# Side-chain substitutions in a minibinder against an Eggerthellaceae protein

A phenylalanine projected from a helix of the target, beside a leucine and an isoleucine, forming a hydrophobic patch with a polar rim. The target was a dinitrogenase iron-molybdenum cofactor biosynthesis domain-containing protein from Eggerthellaceae, and the binder was a helical protein of 93 residues. All structures and binding effects were computed rather than measured.

Target sequence: MRIAVASEGLDVSSHFGCCTNFNFYQVENGELVDSRNLPSQGHLCGSQANFLRQIEVKVLLCGTISEKDAESMKAAGITVVQGAEGRAITAADNYLKQASAEELAALG

Starting binder: SEELKEIVKELIKLLKDAEEIGIKEGFDSPESQKINSRIFYLMAEYLKQKGDEELENLSKELIDIFFSRDFNERLDEYYEVIKKIRKRLKELL

This is the structural model for those sequences.
């Protein structure tokens, strides 16, 4: 299971719709075990939610996000966490430290 | 549909370019990563609109290899799956 961070390089993007790339973090036993980066396709044809779902993203961390985009993520089974800032990896780490046992079990 | 055919045609070209550009410029190059991202995006669009069990399994395999911790040792395997996807897409044209 993976966490995605809507990013500008290695930092959280202030707004999901403007992100240049995603940092993806693999989660095993409540810990970040690996990372990958992919350029964003922006909001071109199709839905970013479908792309993230196919990559098995369960949690999206972002700064702000439109209501429409947030609803699309929820419809795809992706939990949206707003208000992230700073380094992408730190935001992902903080999420894991604060996540409940139930939330961690959902990540697998 | 004509939209699905255009997606397939673009994917076939991207899948060919993925290995060629990866060898020429390196897998981690900006252009190689743009190609990989576009492949994942278009595969997700195609599978959303028209299911295909073989492509779905191959897409999952490709993603699993791409995100594996030992990817550098599995690059040949990645491009073999690329070739299988390309072959299946040609059958669907």
């Amino acid at each position: 299971m993976r966490i995605a961070v809507a990013s500008e390089g290695l930092d959280v993007s202030s707004h999901f719709g403007c992100c240049t790339n995603f940092n993806f973090y693999q989660v095993e036993n409540g810990e970040l075990v690996d990372s990958r980066n992919l350029p964003s396709q922006g909001h071109l044809c199709g839905s970013q939610a479908n792309f993230l779902r196919q990559i098995e993203v369960k949690v999206l961390l972002c700064g702000t996000i439109s209501e429409k985009d947030a609803e699309s993520m929820k419809a795809a089974g992706i939990t949206v966490v707003q208000g992230a800032e700073g380094r992408a990896i730190t935001a992902a780490d903080n999420y894991l430290k604060q996540a409940s046992a139930e939330e961690l079990a959902a990540l697998g | 549909s004509e939209e699905l055919k255009e997606i397939v045609k673009e994917l076939i070209k991207l899948l060919k370019d993925a290995e060629e550009i990866g060898i020429k410029e390196g897998f981690d190059s900006p252009e190689s990563q743009k190609i990989n991202s576009r492949i994942f995006y278009l595969m997700a669009e195609y599978l959303k609109q028209k299911g295909d069990e073989e492509l779905e399994n191959l897409s999952k395999e490709l993603i699993d290899i791409f995100f594996s911790r030992d990817f550098n040792e599995r690059l040949d395997e990645y491009y073999e799956v690329i070739k299988k996807i390309r072959k299946r897409l040609k059958e669907l044209l």

Each mutant was made by substituting binder residues in the best design so far, and only improvements were carried forward.

## Tryptophan in place of Phe67

Phe67, in the binder's third helix, lay against target Arg2, Phe24, Arg36 and Ile55. The prediction placed the tryptophan mutant below the starting design. Trp67 traded packing against Ile55 for a hydrogen bond to its backbone, suggesting that the larger ring fitted less well.

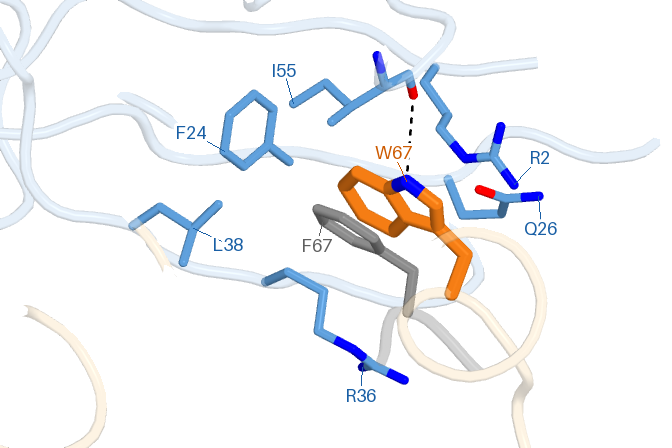
Tryptophan (orange) in place of Phe67 (gray), with target residues including Phe24, Arg36 and Ile55 in blue. Each close-up shows one of several predicted models, with close polar atoms joined by dashes; a bond that most other predictions lack is treated as absent in the text.

## Leucine in place of Lys48

Lys48, in the second helix, rested on target Asn50. In the model, the leucine mutant looked about the same as the starting design. Leu48 kept that contact, which apparently needed no positive charge. Lysine was retained.

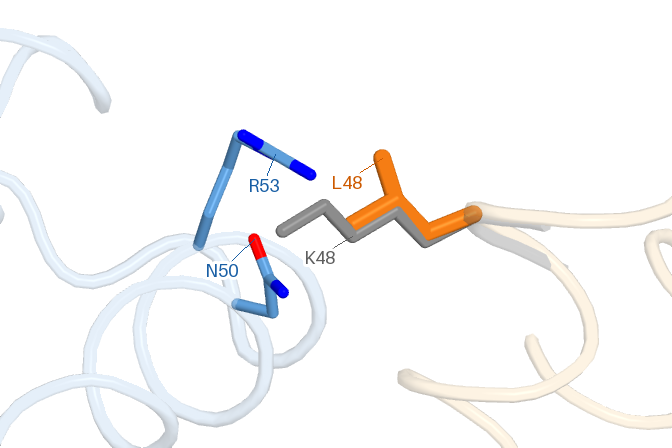
Leucine in place of Lys48, beside target Asn50 and Arg53.

## Glutamine in place of Phe67

Glutamine was tried where Phe67 met target Phe24 and its neighbours; predicted binding dropped sharply. No reliable pose emerged. A flexible amide was probably a poor replacement for a flat hydrophobic ring.

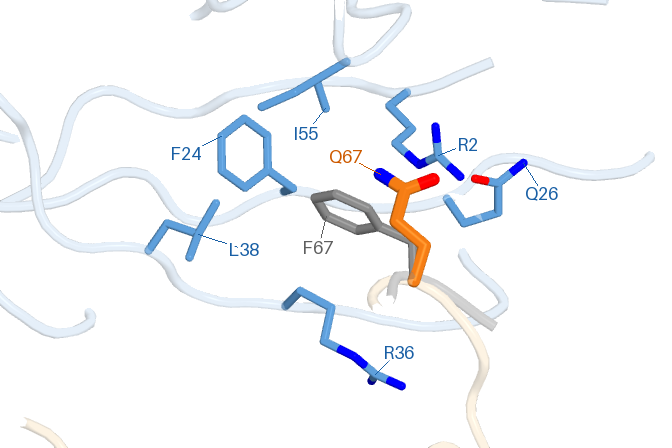
Glutamine in place of Phe67, overlaid on the earlier pose near target Phe24 and Ile55.

## Lysine in place of Tyr41, glycine in place of Arg69

Tyr41, in the second helix, touched target Gln41, Cys45 and Phe51, while the loop residue Arg69 formed a salt bridge with target Glu28. After both substitutions, the binder showed a large loss in predicted affinity. It could not be placed confidently, and losing either the ring or the bridge might have been responsible.

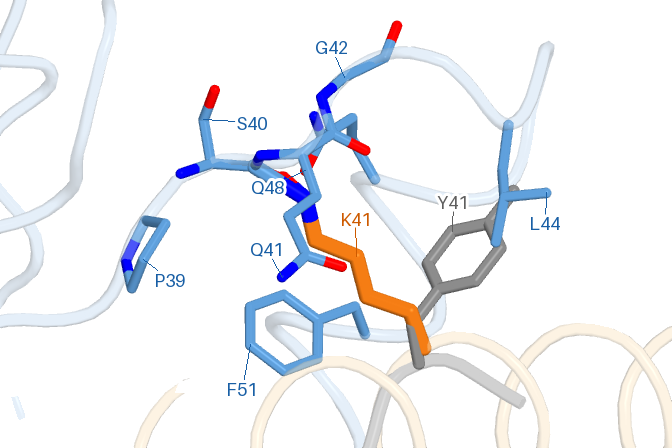
Lysine in place of Tyr41, near target Gln41 and Phe51.

## Glutamate in place of Lys34

Lys34, in the second helix, only grazed target Pro39 and Gln41. When glutamate was introduced, modelled binding improved greatly. Glu34 hydrogen-bonded to target Gln41, whose amide can donate to a carboxylate. The helix seemed to settle more closely: binder Ser37 gained contact with target Pro39, and binder Tyr41 with target Ser40 and the Gln41 backbone. This mutant became the best design so far.

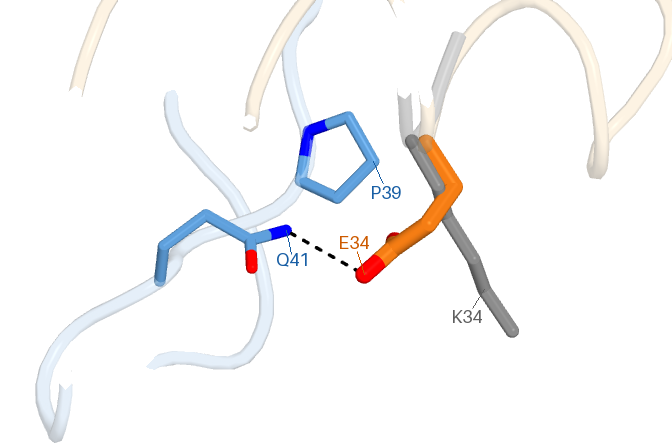
Glutamate in place of Lys34, beside target Pro39 and Gln41.

## Leucines in place of Gln33 and Met43

In the second helix, Gln33 leaned on target Pro39, whereas Met43 had no lasting target contact. In the double mutant, predicted recognition was far poorer than in the best design so far. Leu33 still met Pro39 and Leu43 brushed target Gln54, but binder Ala44 lost its backbone hydrogen bond to target Asn50, perhaps reflecting a shifted helix.

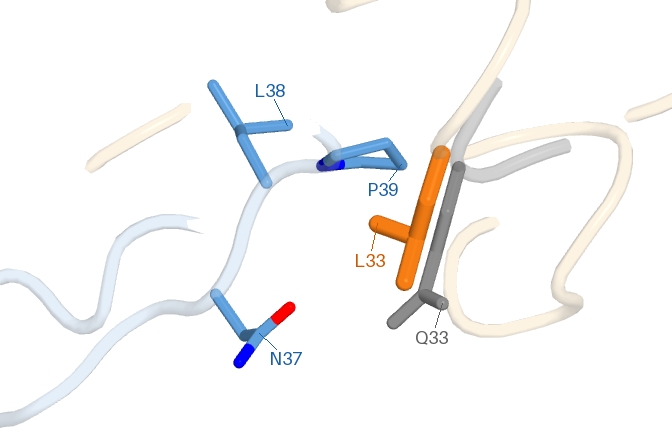
Leucine in place of Gln33, beside target Leu38 and Pro39.

## Lysines in place of Glu34 and Tyr41

Glu34 bonded to target Gln41, while Tyr41 lay on target Phe51 and hydrogen-bonded to target Gln48 and the Gln41 backbone. The calculation placed the two-lysine mutant far below the best design so far. Its pose was uncertain; reversing the earlier gain and removing the ring probably both contributed.

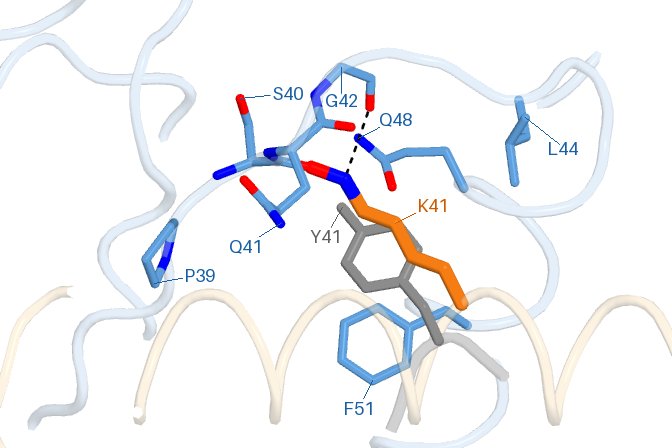
Lysine in place of Tyr41, near target Gln41, Gln48 and Phe51.

## Threonine in place of Glu34, isoleucine in place of Ser37

Glu34 engaged target Gln41, and Ser37, one turn along, hydrogen-bonded to the backbone of target Pro39. As modelled, this mutant looked like a long step backward. No dependable pose was found. Isoleucine could not supply serine's hydrogen bond, and two β-branched residues may have strained the helix.

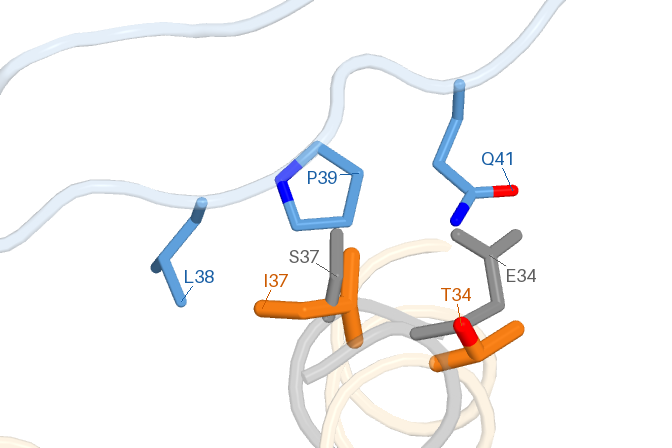
Threonine and isoleucine in place of Glu34 and Ser37, near target Pro39 and Gln41.

## Arginines in place of Tyr41 and Lys48

Tyr41 contacted target Ser40, Gln41, Gln48 and Phe51, and Lys48 met target Asn50. Arginine was tried at both; computed binding fell steeply. Arg48 kept its partner, and Arg41 still reached Phe51 while bonding to the backbone of target Pro39 and Ser40. Binder Arg38, however, lost its bond to target Gln41. Possibly new hydrogen bonds could not replace aromatic packing.

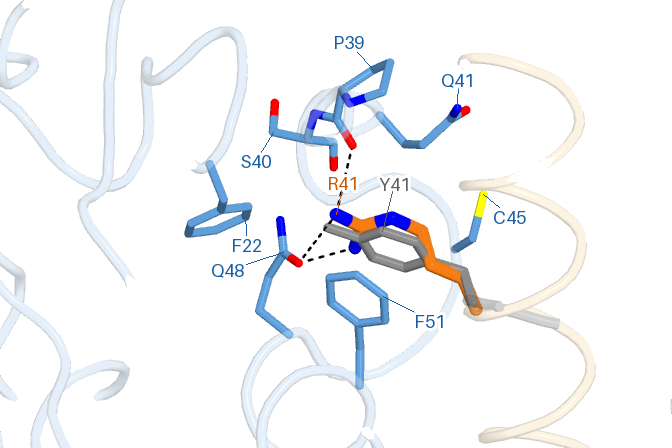
Arginine in place of Tyr41, near target Pro39, Ser40 and Phe51.

## Leucine in place of Gln33

Gln33, against target Pro39, was next changed alone. With leucine there, the binder showed a loss in predicted affinity, though less than when Met43 also changed. The Pro39 contact persisted, but binder Arg38 and Ala44 lost hydrogen bonds to the target, suggesting an indirect effect.

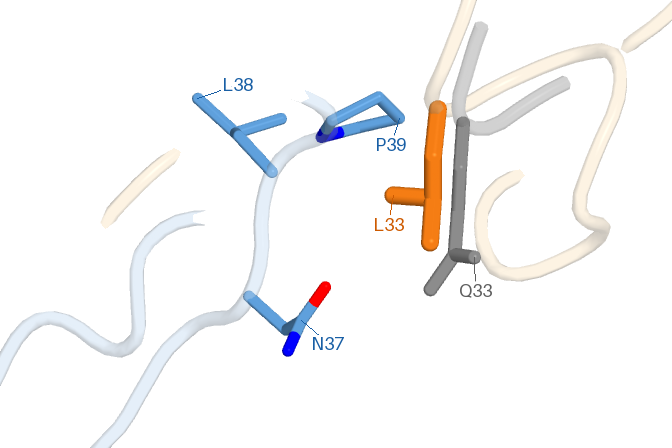
Leucine in place of Gln33, near target Asn37 and Pro39.

## Phenylalanine in place of Arg38, leucine in place of Arg69

Arg38, in the second helix, hydrogen-bonded to target Gln41, and Arg69 paired with target Glu28. When the hydrophobic residues were introduced, predicted binding declined greatly. Phe38 lay against target Gln41 and Leu44, and Leu69 touched only target Asp34. The new packing probably failed to repay the lost polar interactions.

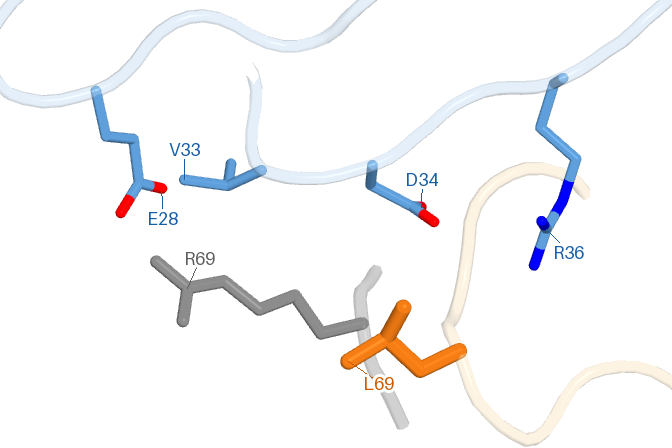
Leucine in place of Arg69, near target Glu28, Val33 and Asp34.

## Alanine in place of Ser37, tryptophan in place of Phe40

Ser37 nestled among target Leu38, Pro39 and Gln41, while Phe40, on the same helix, covered target Leu38 and Phe51. In this mutant, modelled recognition was much poorer. Ala37 retained only Gln41, and Trp40 exchanged Leu38 for target Ile55. Losing serine's hydrogen bond or the packing against Leu38 could have explained the decline.

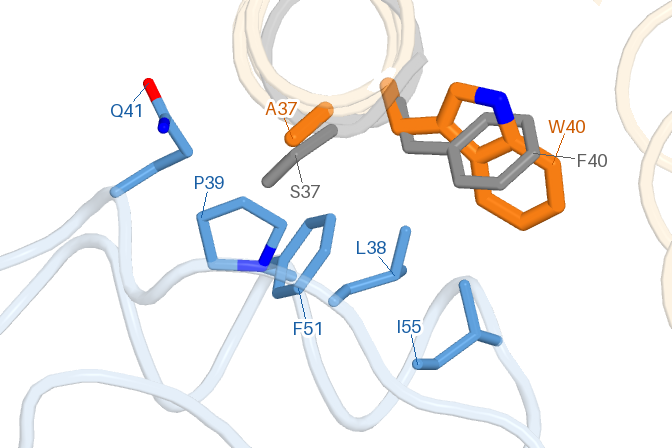
Alanine and tryptophan in place of Ser37 and Phe40, near target Leu38 and Phe51.

## Aspartate in place of Leu42

Leu42, in the second helix, made no consistent target contact. The prediction put the aspartate mutant far below the best design so far. No pose was reliable, and contacts did not explain the loss; aspartate, a poor helix former, may have destabilized the binder itself.

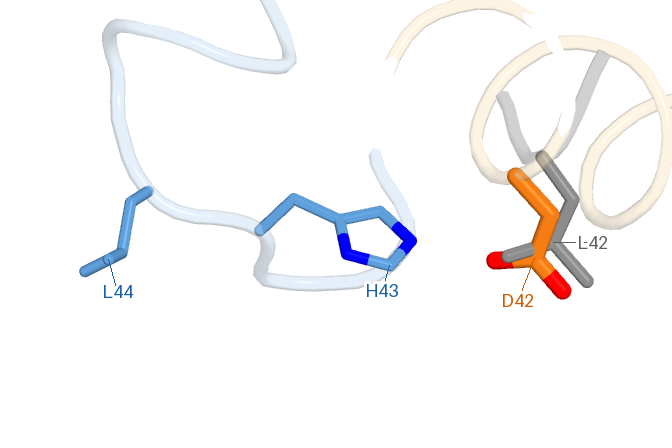
Aspartate in place of Leu42, near target His43 and Leu44.

## Isoleucine in place of Phe40

Phe40 spanned target Leu38 and Phe51. The isoleucine mutant looked like a major setback in the model. Its placement was unresolved, but the result suggested that this patch needed the ring's shape as well as its hydrophobicity.

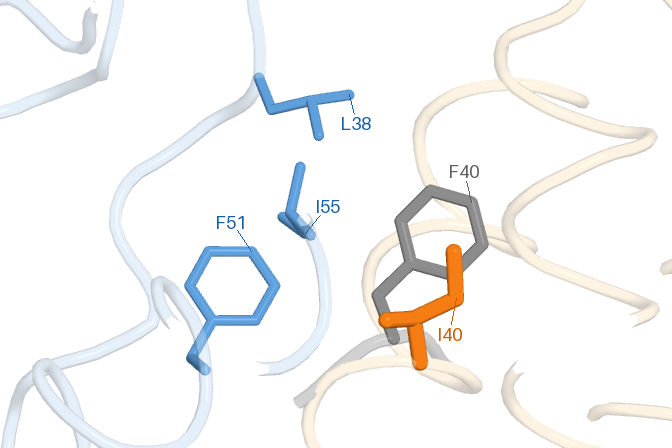
Isoleucine in place of Phe40, near target Leu38, Phe51 and Ile55.

## Glutamine in place of Lys48, valine in place of Ile63

Lys48 touched target Asn50, and Ile63, in the third helix, touched target Gln54 and Ile55. Glutamine and valine were tried together; predicted binding rose. Binder Gln48 kept Asn50, Val63 kept Ile55, and binder Phe40 now reached Ile55 too. The smaller valine may have made room, although neither substitution was tested alone. The gain came despite binder Ala44 losing its backbone hydrogen bond and binder Asp64 approaching the like-charged target Glu56. Both substitutions were carried forward.

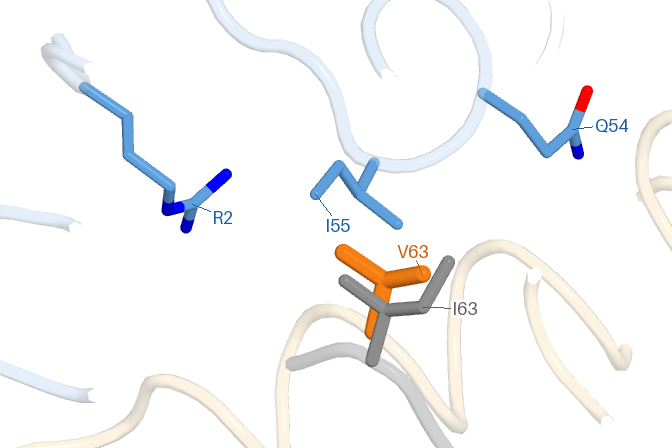
Valine in place of Ile63, beside target Gln54 and Ile55.

## Leucines in place of Gln33 and Ile85

Gln33 still met target Pro39, while Ile85, in the fourth helix, had no regular target partner. After both substitutions, expected affinity fell far below that of the best design so far. Neither leucine changed partners, but binder Phe40 left target Ile55 and binder Ser68 and Arg69 lost their bonds to target Arg36 and Glu28, suggesting a displaced interface.

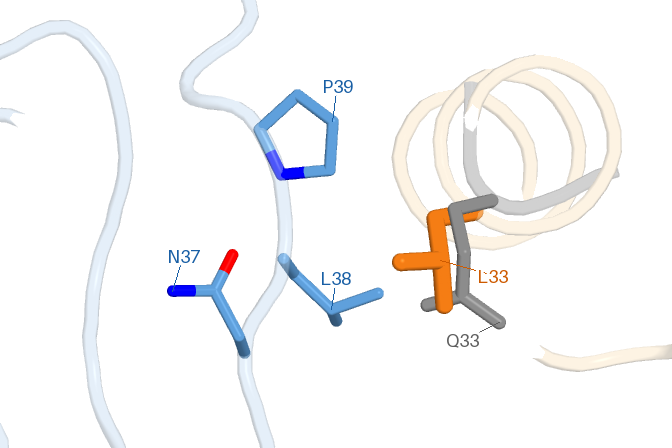
Leucine in place of Gln33, alongside target Leu38 and Pro39.

## Leucines in place of Gln33 and Met43, with Gln48 and Val63 present

Gln33 rested on target Pro39, and Met43 again lacked a stable contact. When both leucines were introduced, computed binding declined sharply. Leu33 kept Pro39 and Leu43 gained no partner, while binder Phe40 lost target Ile55 and binder Ser59 and Ser68 lost hydrogen bonds to target Gln54 and Arg36. The effect again appeared indirect.

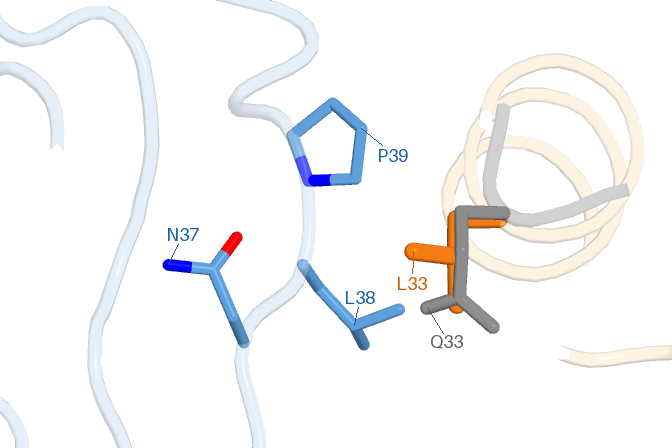
Leucine in place of Gln33, with target Asn37, Leu38 and Pro39.

## The design with Glu34, Gln48 and Val63

The best design overall carried glutamate in place of Lys34, glutamine in place of Lys48 and valine in place of Ile63. It had a confidently modelled interface and was predicted to bind far better than the starting design.

Final binder: SEELKEIVKELIKLLKDAEEIGIKEGFDSPESQEINSRIFYLMAEYLQQKGDEELENLSKELVDIFFSRDFNERLDEYYEVIKKIRKRLKELL

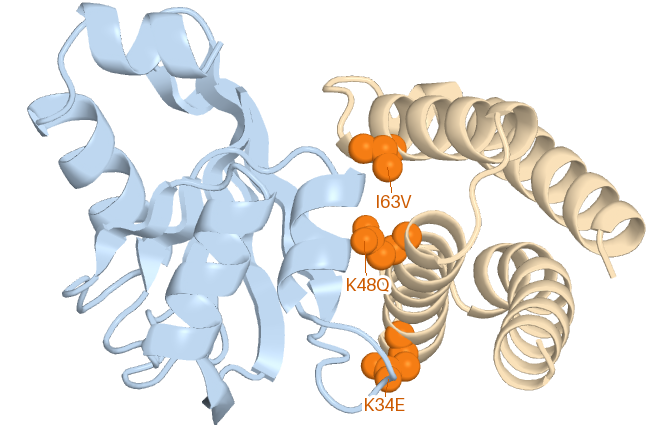
The final complex, with the target pale blue, the binder pale orange and the substituted side chains as orange spheres.

The predictions favored a binder with an aromatic centre: Phe40 and Tyr41 against target Phe51, and Phe67 against target Phe24 and Ile55. Around it they favored polar binder residues: Glu34 bonding to target Gln41, a small Ser37 and Gln33 at target Pro39, and Arg69 opposite target Glu28. The evidence for Tyr41, Ser37 and Arg69 came only from double mutants. Binder position 48 tolerated leucine, and glutamine there was favored together with Val63. The predictions argued against resizing the aromatic side chains, replacing the polar residues at positions 33, 37, 38 and 69 with hydrophobic ones, and putting aspartate in place of Leu42.